# Nanobody design against a DUF2283 domain protein

An arginine projects from a helix at one side of the binding site on the target, a DUF2283 domain-containing protein from a Candidatus Bathyarchaeota archaeon. Beside it, a methionine and several alanines form a nonpolar surface that adjoins a β-strand. The binder is a 126-residue nanobody. Nothing here has been made or assayed, so all structures and binding effects are predictions.

Target sequence: MIKIDSVVLDAETGKIVVNFTYDLLDGTVEKSSIAVGPLTTRDAVERMVKAAVFKRRVEVNFQDVKQLENSEIESVASL

Starting nanobody: QVQLQESGGGLVAAGGSLRLSCAASGNISSIVEMGWYRQAPGKERELVASISSDGGTDYADSVKGRFTISRDNAKNTVYLAMASLKPEDTAVYYCAAAAWNDSVTSRYNYDFDEYWGQGTQVTVSS

Structure prediction before any mutation:
């Protein structure tokens, strides 16, 4: 689930700022924001928010998998 | 940094067709959206069509059914196929891209920059 919390115009940059809340794959809730160009369409903003969430989820998953570095895993036994 | 190079504009009779191309270079892996905008004399720049890296598309109502946006990922090129052209389609057509800005650590977790091509003139004669 991704929840859009607010949409504001940043007068200094002229960018549209979208604040949102989402779940990570482990159920942790995070808040984040994107800043996009002023002519960005509603549908493009939605796609860009989804891209940001995906990028974050990949990053977190990579750090979790990276914990396997230098570990030893039991071999699979035949039954 | 992303560079955009448009081509394919020109003069065409009403009812004719054109195909615009926009080749992207530089940090192309950072691009999440590409599209076409147009600006007629004395008017504001307006969206014509856009395409996401995942294949989602969006069209202005005025071009729906006549224009088609597409992407060739191998060439990093976006196309606008324009059919049934009308004099009111006369404008400078700009390619645009939205890309991640990884160099910014400001108040925003994710910052996107806009990149624009030089524009290509499309003129539709009556």
């Amino acid at each position: 689930m991704i929840k859009i919390d607010s949409v504001v115009l940043d007068a200094e940059t002229g960018k549209i700022v979208v604040n949102f809340t989402y779940d990570l794959l482990d159920g942790t809730v995070e808040k984040s924001s994107i800043a996009v160009g002023p002519l960005t369409t509603r549908d493009a903003v939605e796609r860009m928010v989804k891209a940001a969430v995906f990028k974050r989820r990949v990053e977190v998953n990579f750090q979790d998998v990276k914990q396997l570095e230098n570990s030893e895993i039991e071999s699979v036994a035949s039954l | 940094q992303v560079q955009l190079q448009e081509s394919g504009g020109g003069l065409v009779a009403a009812g004719g067709s054109l195909r615009l191309s926009c080749a992207a270079s530089g940090n192309i892996s950072s691009i999440v959206e590409m599209g076409w905008y147009r600006q007629a004399p004395g008017k504001e720049r307006e969206l014509v069509a856009s395409i996401s890296s995942d294949g989602g598309t969006d069209y202005a109502d005025s071009v729906k059914g006549r224009f088609t946006i597409s992407r060739d990922n191998a060439k990093n090129t976006v196309y606008l196929a324009m059919a049934s052209l009308k004099p009111e389609d006369t404008a400078v057509y700009y390619c645009a891209a939205a890309a991640w800005n990884d160099s910014v650590t400001s108040r925003y977790n994710y910052d996107f920059d806009e990149y624009w091509g030089q524009g290509t003139q499309v003129t539709v004669s009556s």

Numbering runs sequentially along each chain, without an antibody scheme. The nanobody's CDR3 initially pairs with the target strand at S33 and A35, while its CDR1 and CDR2 face the helix bearing R47. All replacements are in the nanobody. Each variant is built on and compared with the baseline, the best design up to that point.

Variant 1. Y110I+D111E changes two CDR3 neighbors. Y110 pairs its backbone with target S33 and A35 and rests against I34 and A52, while D111 forms a salt bridge with target K15. Predicted binding is essentially unchanged, and the baseline stays. Both new residues reproduce these contacts, which may explain the tie. Binder R107 and Y108 let go of target D10, with R107 turning to target E30, at no evident net cost.

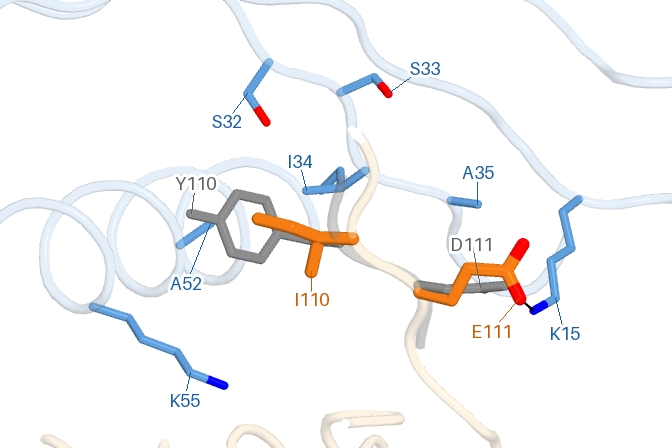
Y110I+D111E near target K15, I34 and A52, with old side chains in gray, new ones in orange and target residues in blue. The close-ups each come from a single predicted structure, whose polar contacts are dashed; the discussion ignores those that don't recur across predictions.

Variant 2. F112I replaces a CDR3 ring that lies against target I34, V36 and M48. The result is a large predicted gain, and this becomes the baseline. Isoleucine keeps the I34 and V36 contacts and the backbone hydrogen bonds to K15 and A35, though it leaves M48. Binder Y110 now also reaches target K55 and hydrogen-bonds to the A52 backbone. The smaller, strand-favoring side chain probably lets the loop settle more closely between strand and helix.

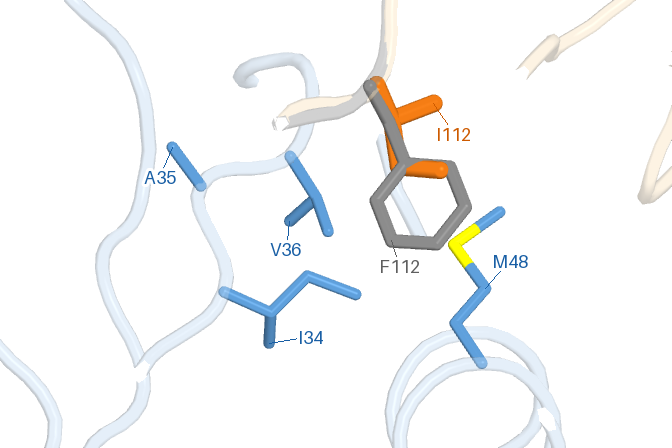
F112I beside target I34, A35, V36 and M48.

Variant 3. D54Q removes a charge from a CDR2 position with no lasting target contact. The variant is level with the baseline in silico and is set aside. Glutamine finds no steady partner either, so the position appears to contribute little.

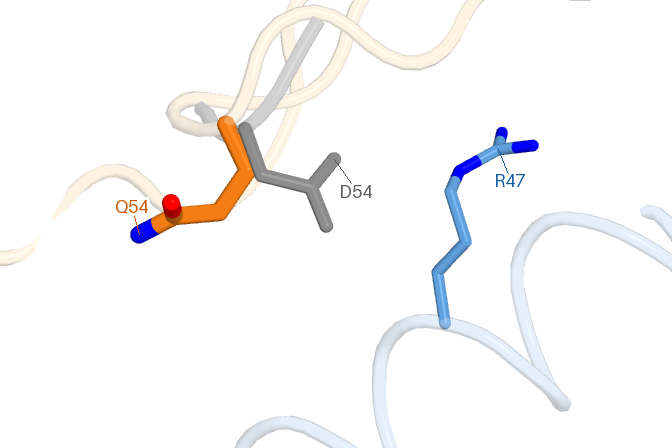
D54Q with target R47.

Variant 4. A98E+Y108A alters two CDR3 residues. A98 only grazes target M48, whereas Y108 hydrogen-bonds to target D10 and covers V17 and A35. The pair underperforms in silico. E98 now presses against M48, A108 retains none of the ring's contacts and instead pairs with the S33 backbone, and binder R107 loses its salt bridges to target D10 and E12. Either a charge against a nonpolar surface or the missing ring could be responsible.

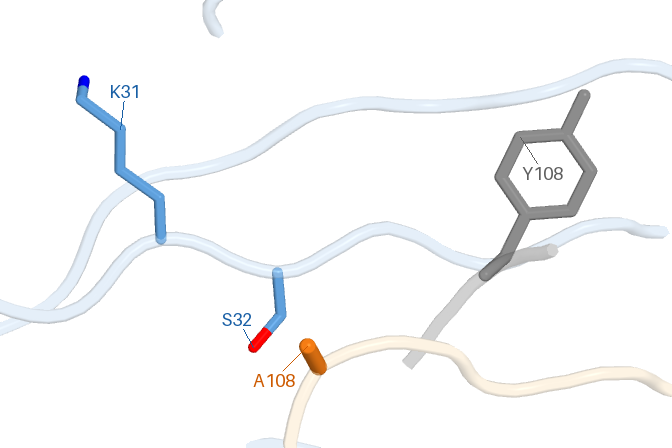
Y108A near target K31 and S32, with the old binder laid onto the new pose.

Variant 5. Y110V shortens the residue that now spans target I34, A52 and K55. A large predicted loss follows. Valine preserves the backbone pairing and the I34 contact but falls short of the helix, and binder R107 and Y108 again leave target D10. Lost reach is the likely cause, since the isoleucine tolerated in variant 1 still touches A52. That comparison is imperfect, because variant 1 has a second replacement and an earlier baseline.

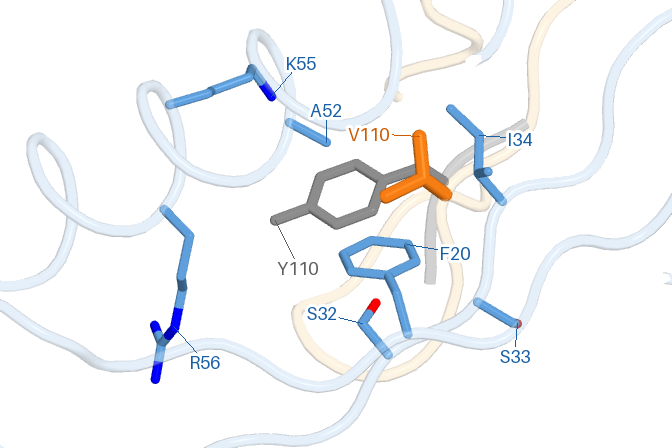
Y110V among target S33, I34, A52 and K55.

Variant 6. G56P stiffens CDR2 at a glycine that has no regular contact with the target. Predicted binding hardly moves, so the baseline is retained. Proline just brushes target R47. The loop seems to accept the constraint without gaining a useful interaction.

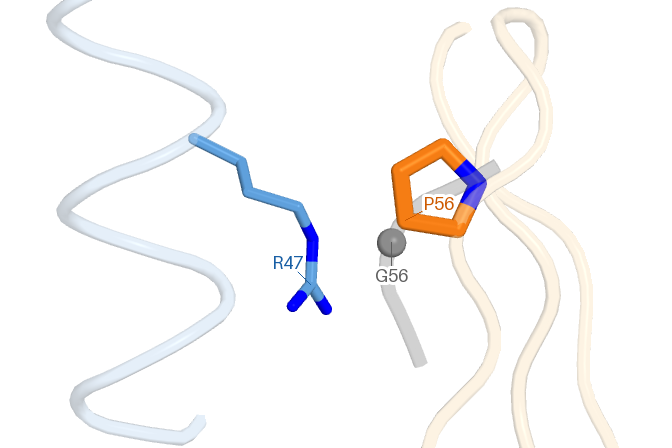
G56P near target R47.

Variant 7. W100V removes the CDR3 indole that lies over target A51, A52 and K55. This variant is a much poorer predicted binder. Valine makes no sustained contact, and binder Y110 loses its hold on K55 too. Alanines leave a shallow surface on a helix, and covering it probably takes a broad side chain.

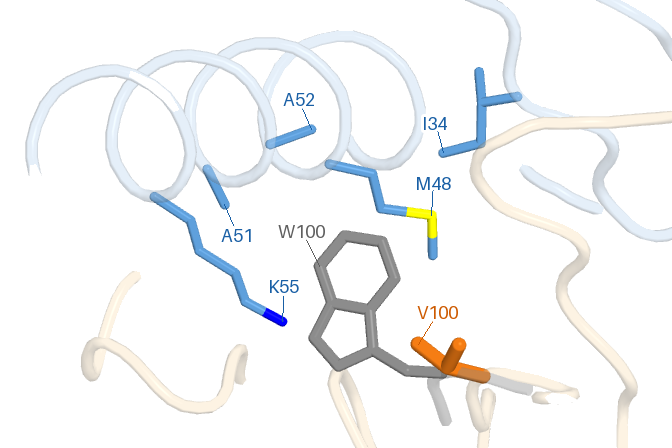
W100V facing target A51, A52 and K55.

Variant 8. G56D+D111E adds an acid at the noncontacting CDR2 glycine and lengthens the CDR3 acid paired with target K15. The combination outperforms the baseline in silico, and both replacements are carried forward. D56 lies against target R47, and E111 keeps the salt bridge while also packing along K15. Binder L47 loses contact with target T41, and binder N109 gives up one backbone bond. Acids near basic side chains plausibly help, but neither replacement is tried alone, so the credit cannot be divided.

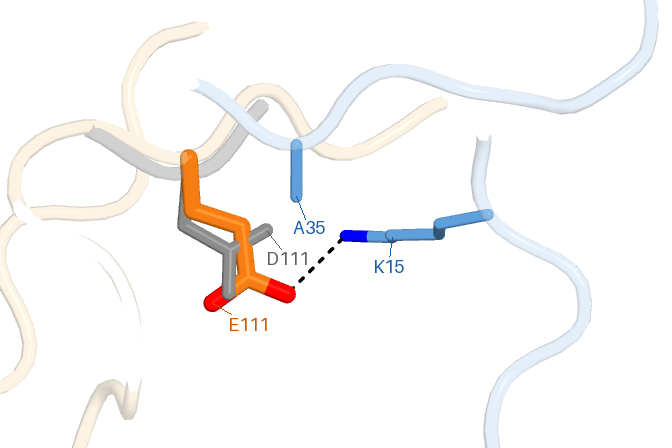
D111E beside target K15 and A35.

Variant 9. V32I+D56E adds one carbon each to CDR1 V32, which skims target M48, and CDR2 D56, which rests on target R47. The outcome is a predicted loss. I32 still only skims M48, and E56 still rests on R47, so the contacts do not account for the decline.

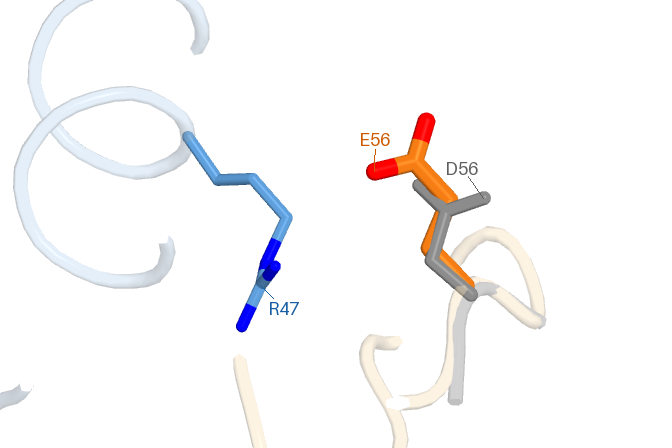
D56E next to target R47.

Variant 10. Y108F+Y110M changes both CDR3 tyrosines. Y108 touches target D10, V17 and A35, and Y110 touches I34, A52 and K55. The variant underperforms by a wide margin in silico. F108 lacks the hydroxyl that binds D10 and also leaves V17 and A35, bonding through its backbone to S33. M110 keeps I34 and A52 but loses K55 and the hydrogen bond to A52. Binder R107 and N109 shed contacts as well. The damage may be cumulative and cannot be assigned to one replacement.

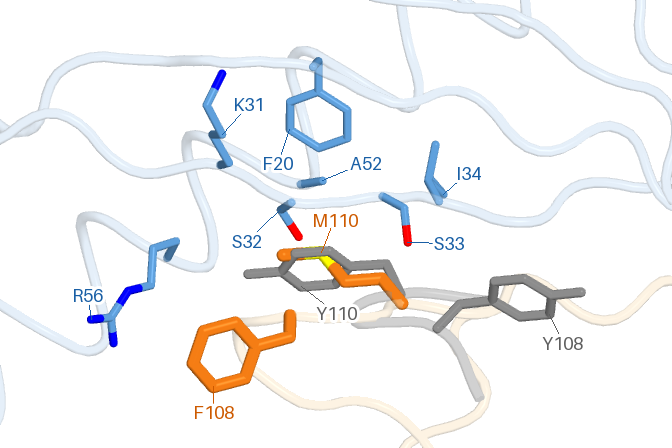
Y108F+Y110M near target S32, S33, I34 and A52.

Variant 11. E33V replaces the CDR1 glutamate that forms a salt bridge with target R47. The predicted loss is large. Valine makes only glancing contact with target M48 and offers the arginine no countercharge. The missing ion pair is the likely cause, perhaps worsened by placing a nonpolar group near that charge.

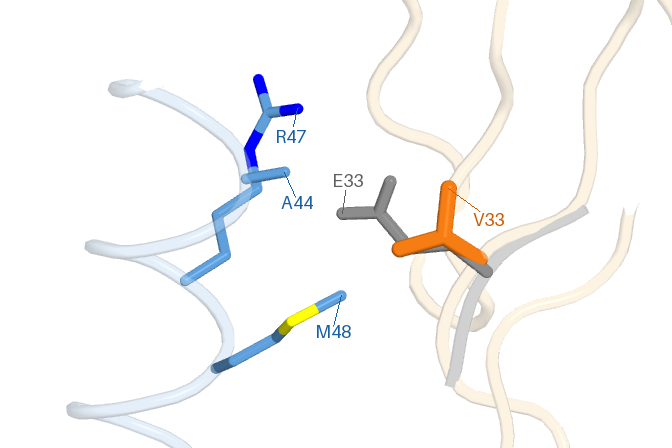
E33V beside target A44, R47 and M48.

Variant 12. D58E extends a CDR2 acid that pairs with target R47 but also sits near the like charge of target D43. It is a better predicted binder and becomes the baseline. E58 keeps the salt bridge and now touches and hydrogen-bonds to target T41, which binder L47 also regains. The acid remains close to D43, so the benefit seems to come from added reach more than from relieved repulsion.

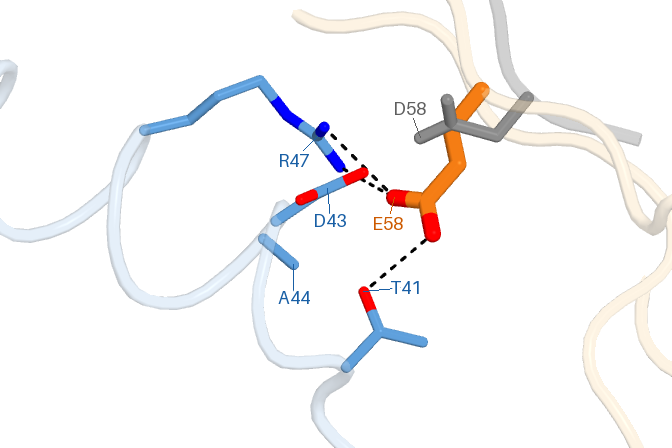
D58E among target T41, D43, A44 and R47.

Variant 13. E33S+N109T changes the CDR1 partner of target R47 and a CDR3 asparagine that touches target S32 and makes several hydrogen bonds with target S33. In silico, the pair underperforms. The binder's new serine loses the salt bridge and only grazes target M48, while T109 keeps a single backbone hydrogen bond to the target strand. Both losses could contribute.

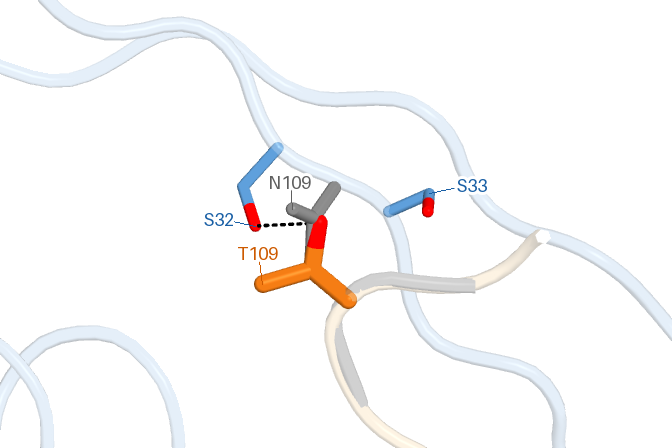
N109T, made together with E33S, beside target S32 and S33.

Variant 14. N109T alone replaces the asparagine bonded to target S33, leaving binder E33 intact. This is a poorer predicted binder, so the threonine is enough to cause a decline. T109 scarcely meets the strand, and binder R107 and Y108 shift from target D10 toward S32 and S33. The branched side chain may fit this spot badly, besides lacking the asparagine's amide.

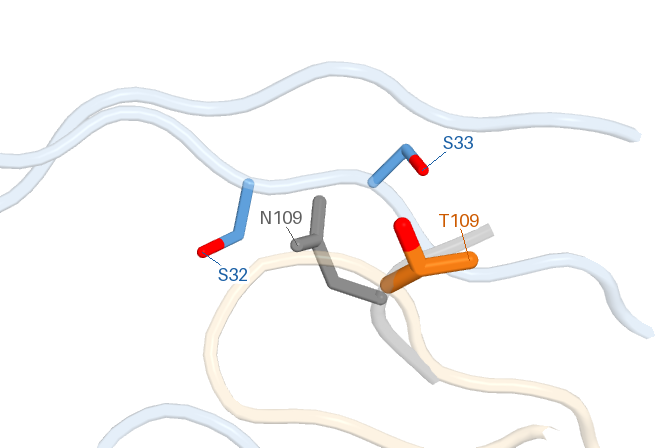
N109T as a single replacement beside target S32 and S33.

Variant 15. Y108V+D113Y replaces the tyrosine on target D10, V17 and A35 and a CDR3 aspartate paired with target K15. Together they give a predicted loss. V108 packs against target V17, S33 and A35 but cannot hydrogen-bond to D10. Y113 makes only marginal contact with K15, and binder E111 stops packing along that lysine. Nonpolar contact apparently does not make up for the lost polar interactions, though the two effects are not separated.

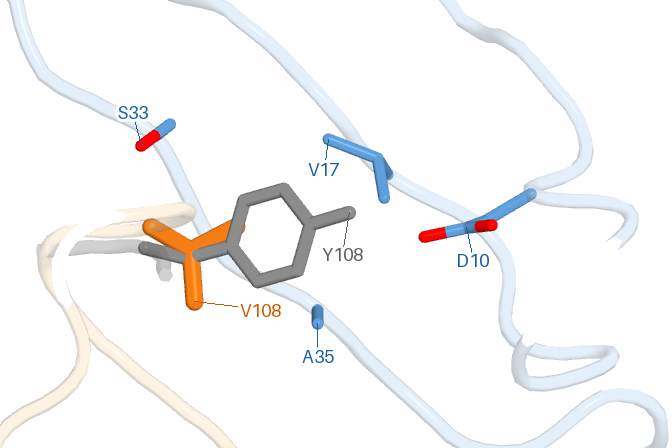
Y108V near target D10, V17, S33 and A35.

Variant 16. W100F puts a smaller aromatic in place of the tryptophan, which by now touches target I34 as well as A51, A52 and K55. It underperforms the baseline in silico. Phenylalanine holds the three helix contacts but misses I34, and binder framework residues L47 and W116 lose target T41 and L39, respectively. The decline is milder than with valine, consistent with ring area mattering here.

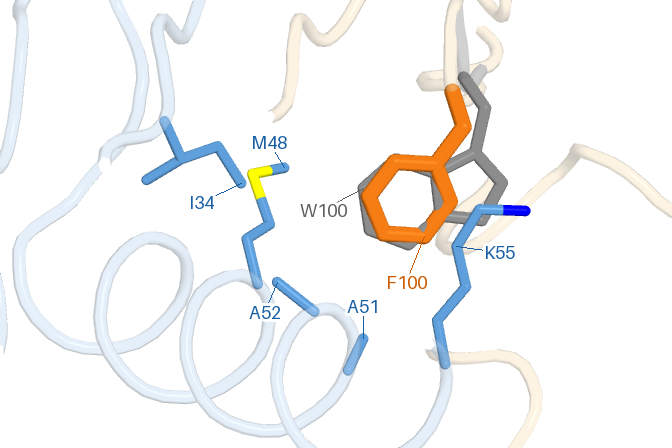
W100F beside target I34, A51, A52 and K55.

Variant 17. N109S+E114Y replaces the asparagine on target S32 and S33 and a CDR3 glutamate resting on target G37. There is no clear predicted change, and the baseline stands. S109 hydrogen-bonds to both target serines. Y114 keeps G37 and adds a hydrogen bond to target T40, while binder Y37 bonds to the target L39 backbone. Serine may suit the position better than threonine, or the new bonds may offset a loss.

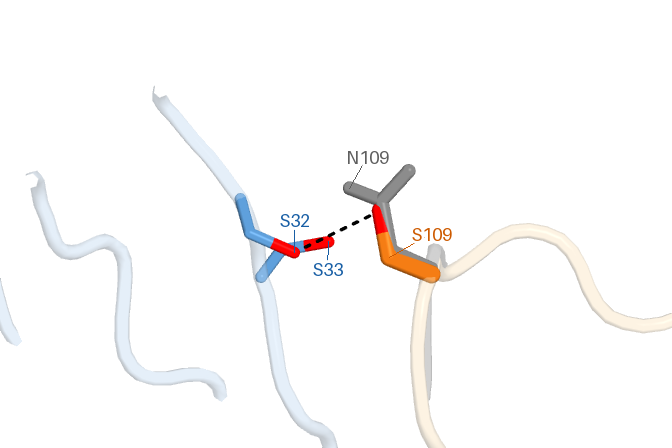
N109S beside target S32 and S33.

The best design overall is variant 12, which carries G56D+D58E+D111E+F112I. It is a far better predicted binder than the starting nanobody, and its interface is modelled with confidence.

Final nanobody: QVQLQESGGGLVAAGGSLRLSCAASGNISSIVEMGWYRQAPGKERELVASISSDGDTEYADSVKGRFTISRDNAKNTVYLAMASLKPEDTAVYYCAAAAWNDSVTSRYNYEIDEYWGQGTQVTVSS

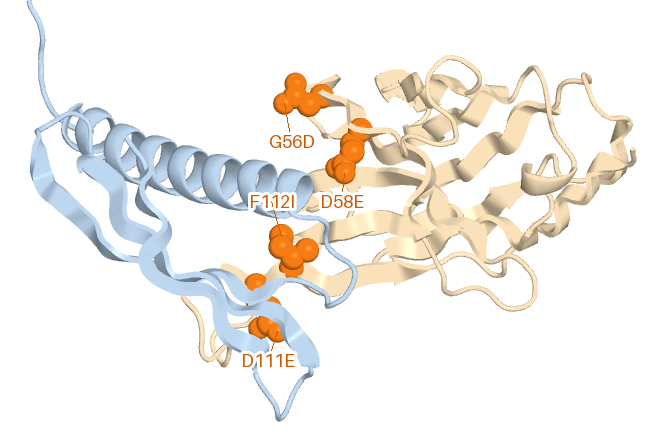
The final complex, with the target in pale blue, the binder in pale orange and the side chains that differ from the start as orange spheres.

## What the target wants

The predictions favor a CDR3 that pairs its backbone with target S33 and A35 and fills the space between strand and helix. Binder position 112 does best with a compact hydrophobic residue, isoleucine over phenylalanine, against target I34 and V36. Position 100 favors tryptophan over target A51, A52 and K55. Position 110 needs enough length to reach the helix, and tyrosine is the best-supported choice.

Around this core, the predictions favor acids facing the target's basic residues: binder E33 and E58 at target R47, and binder E111 and D113 at target K15. The longer acid at 58 also reaches target T41. Support for D56, E111 and D113 comes only from paired replacements, as does support for Y108 against target D10 and V17. Asparagine remains the safest choice at binder position 109.

The changes to avoid, on these predictions, are shrinking W100, placing valine at 110 or threonine at 109, and removing the charge from binder E33. Glutamine at 54 and proline at 56, both at the edge of the interface, bring no predicted benefit.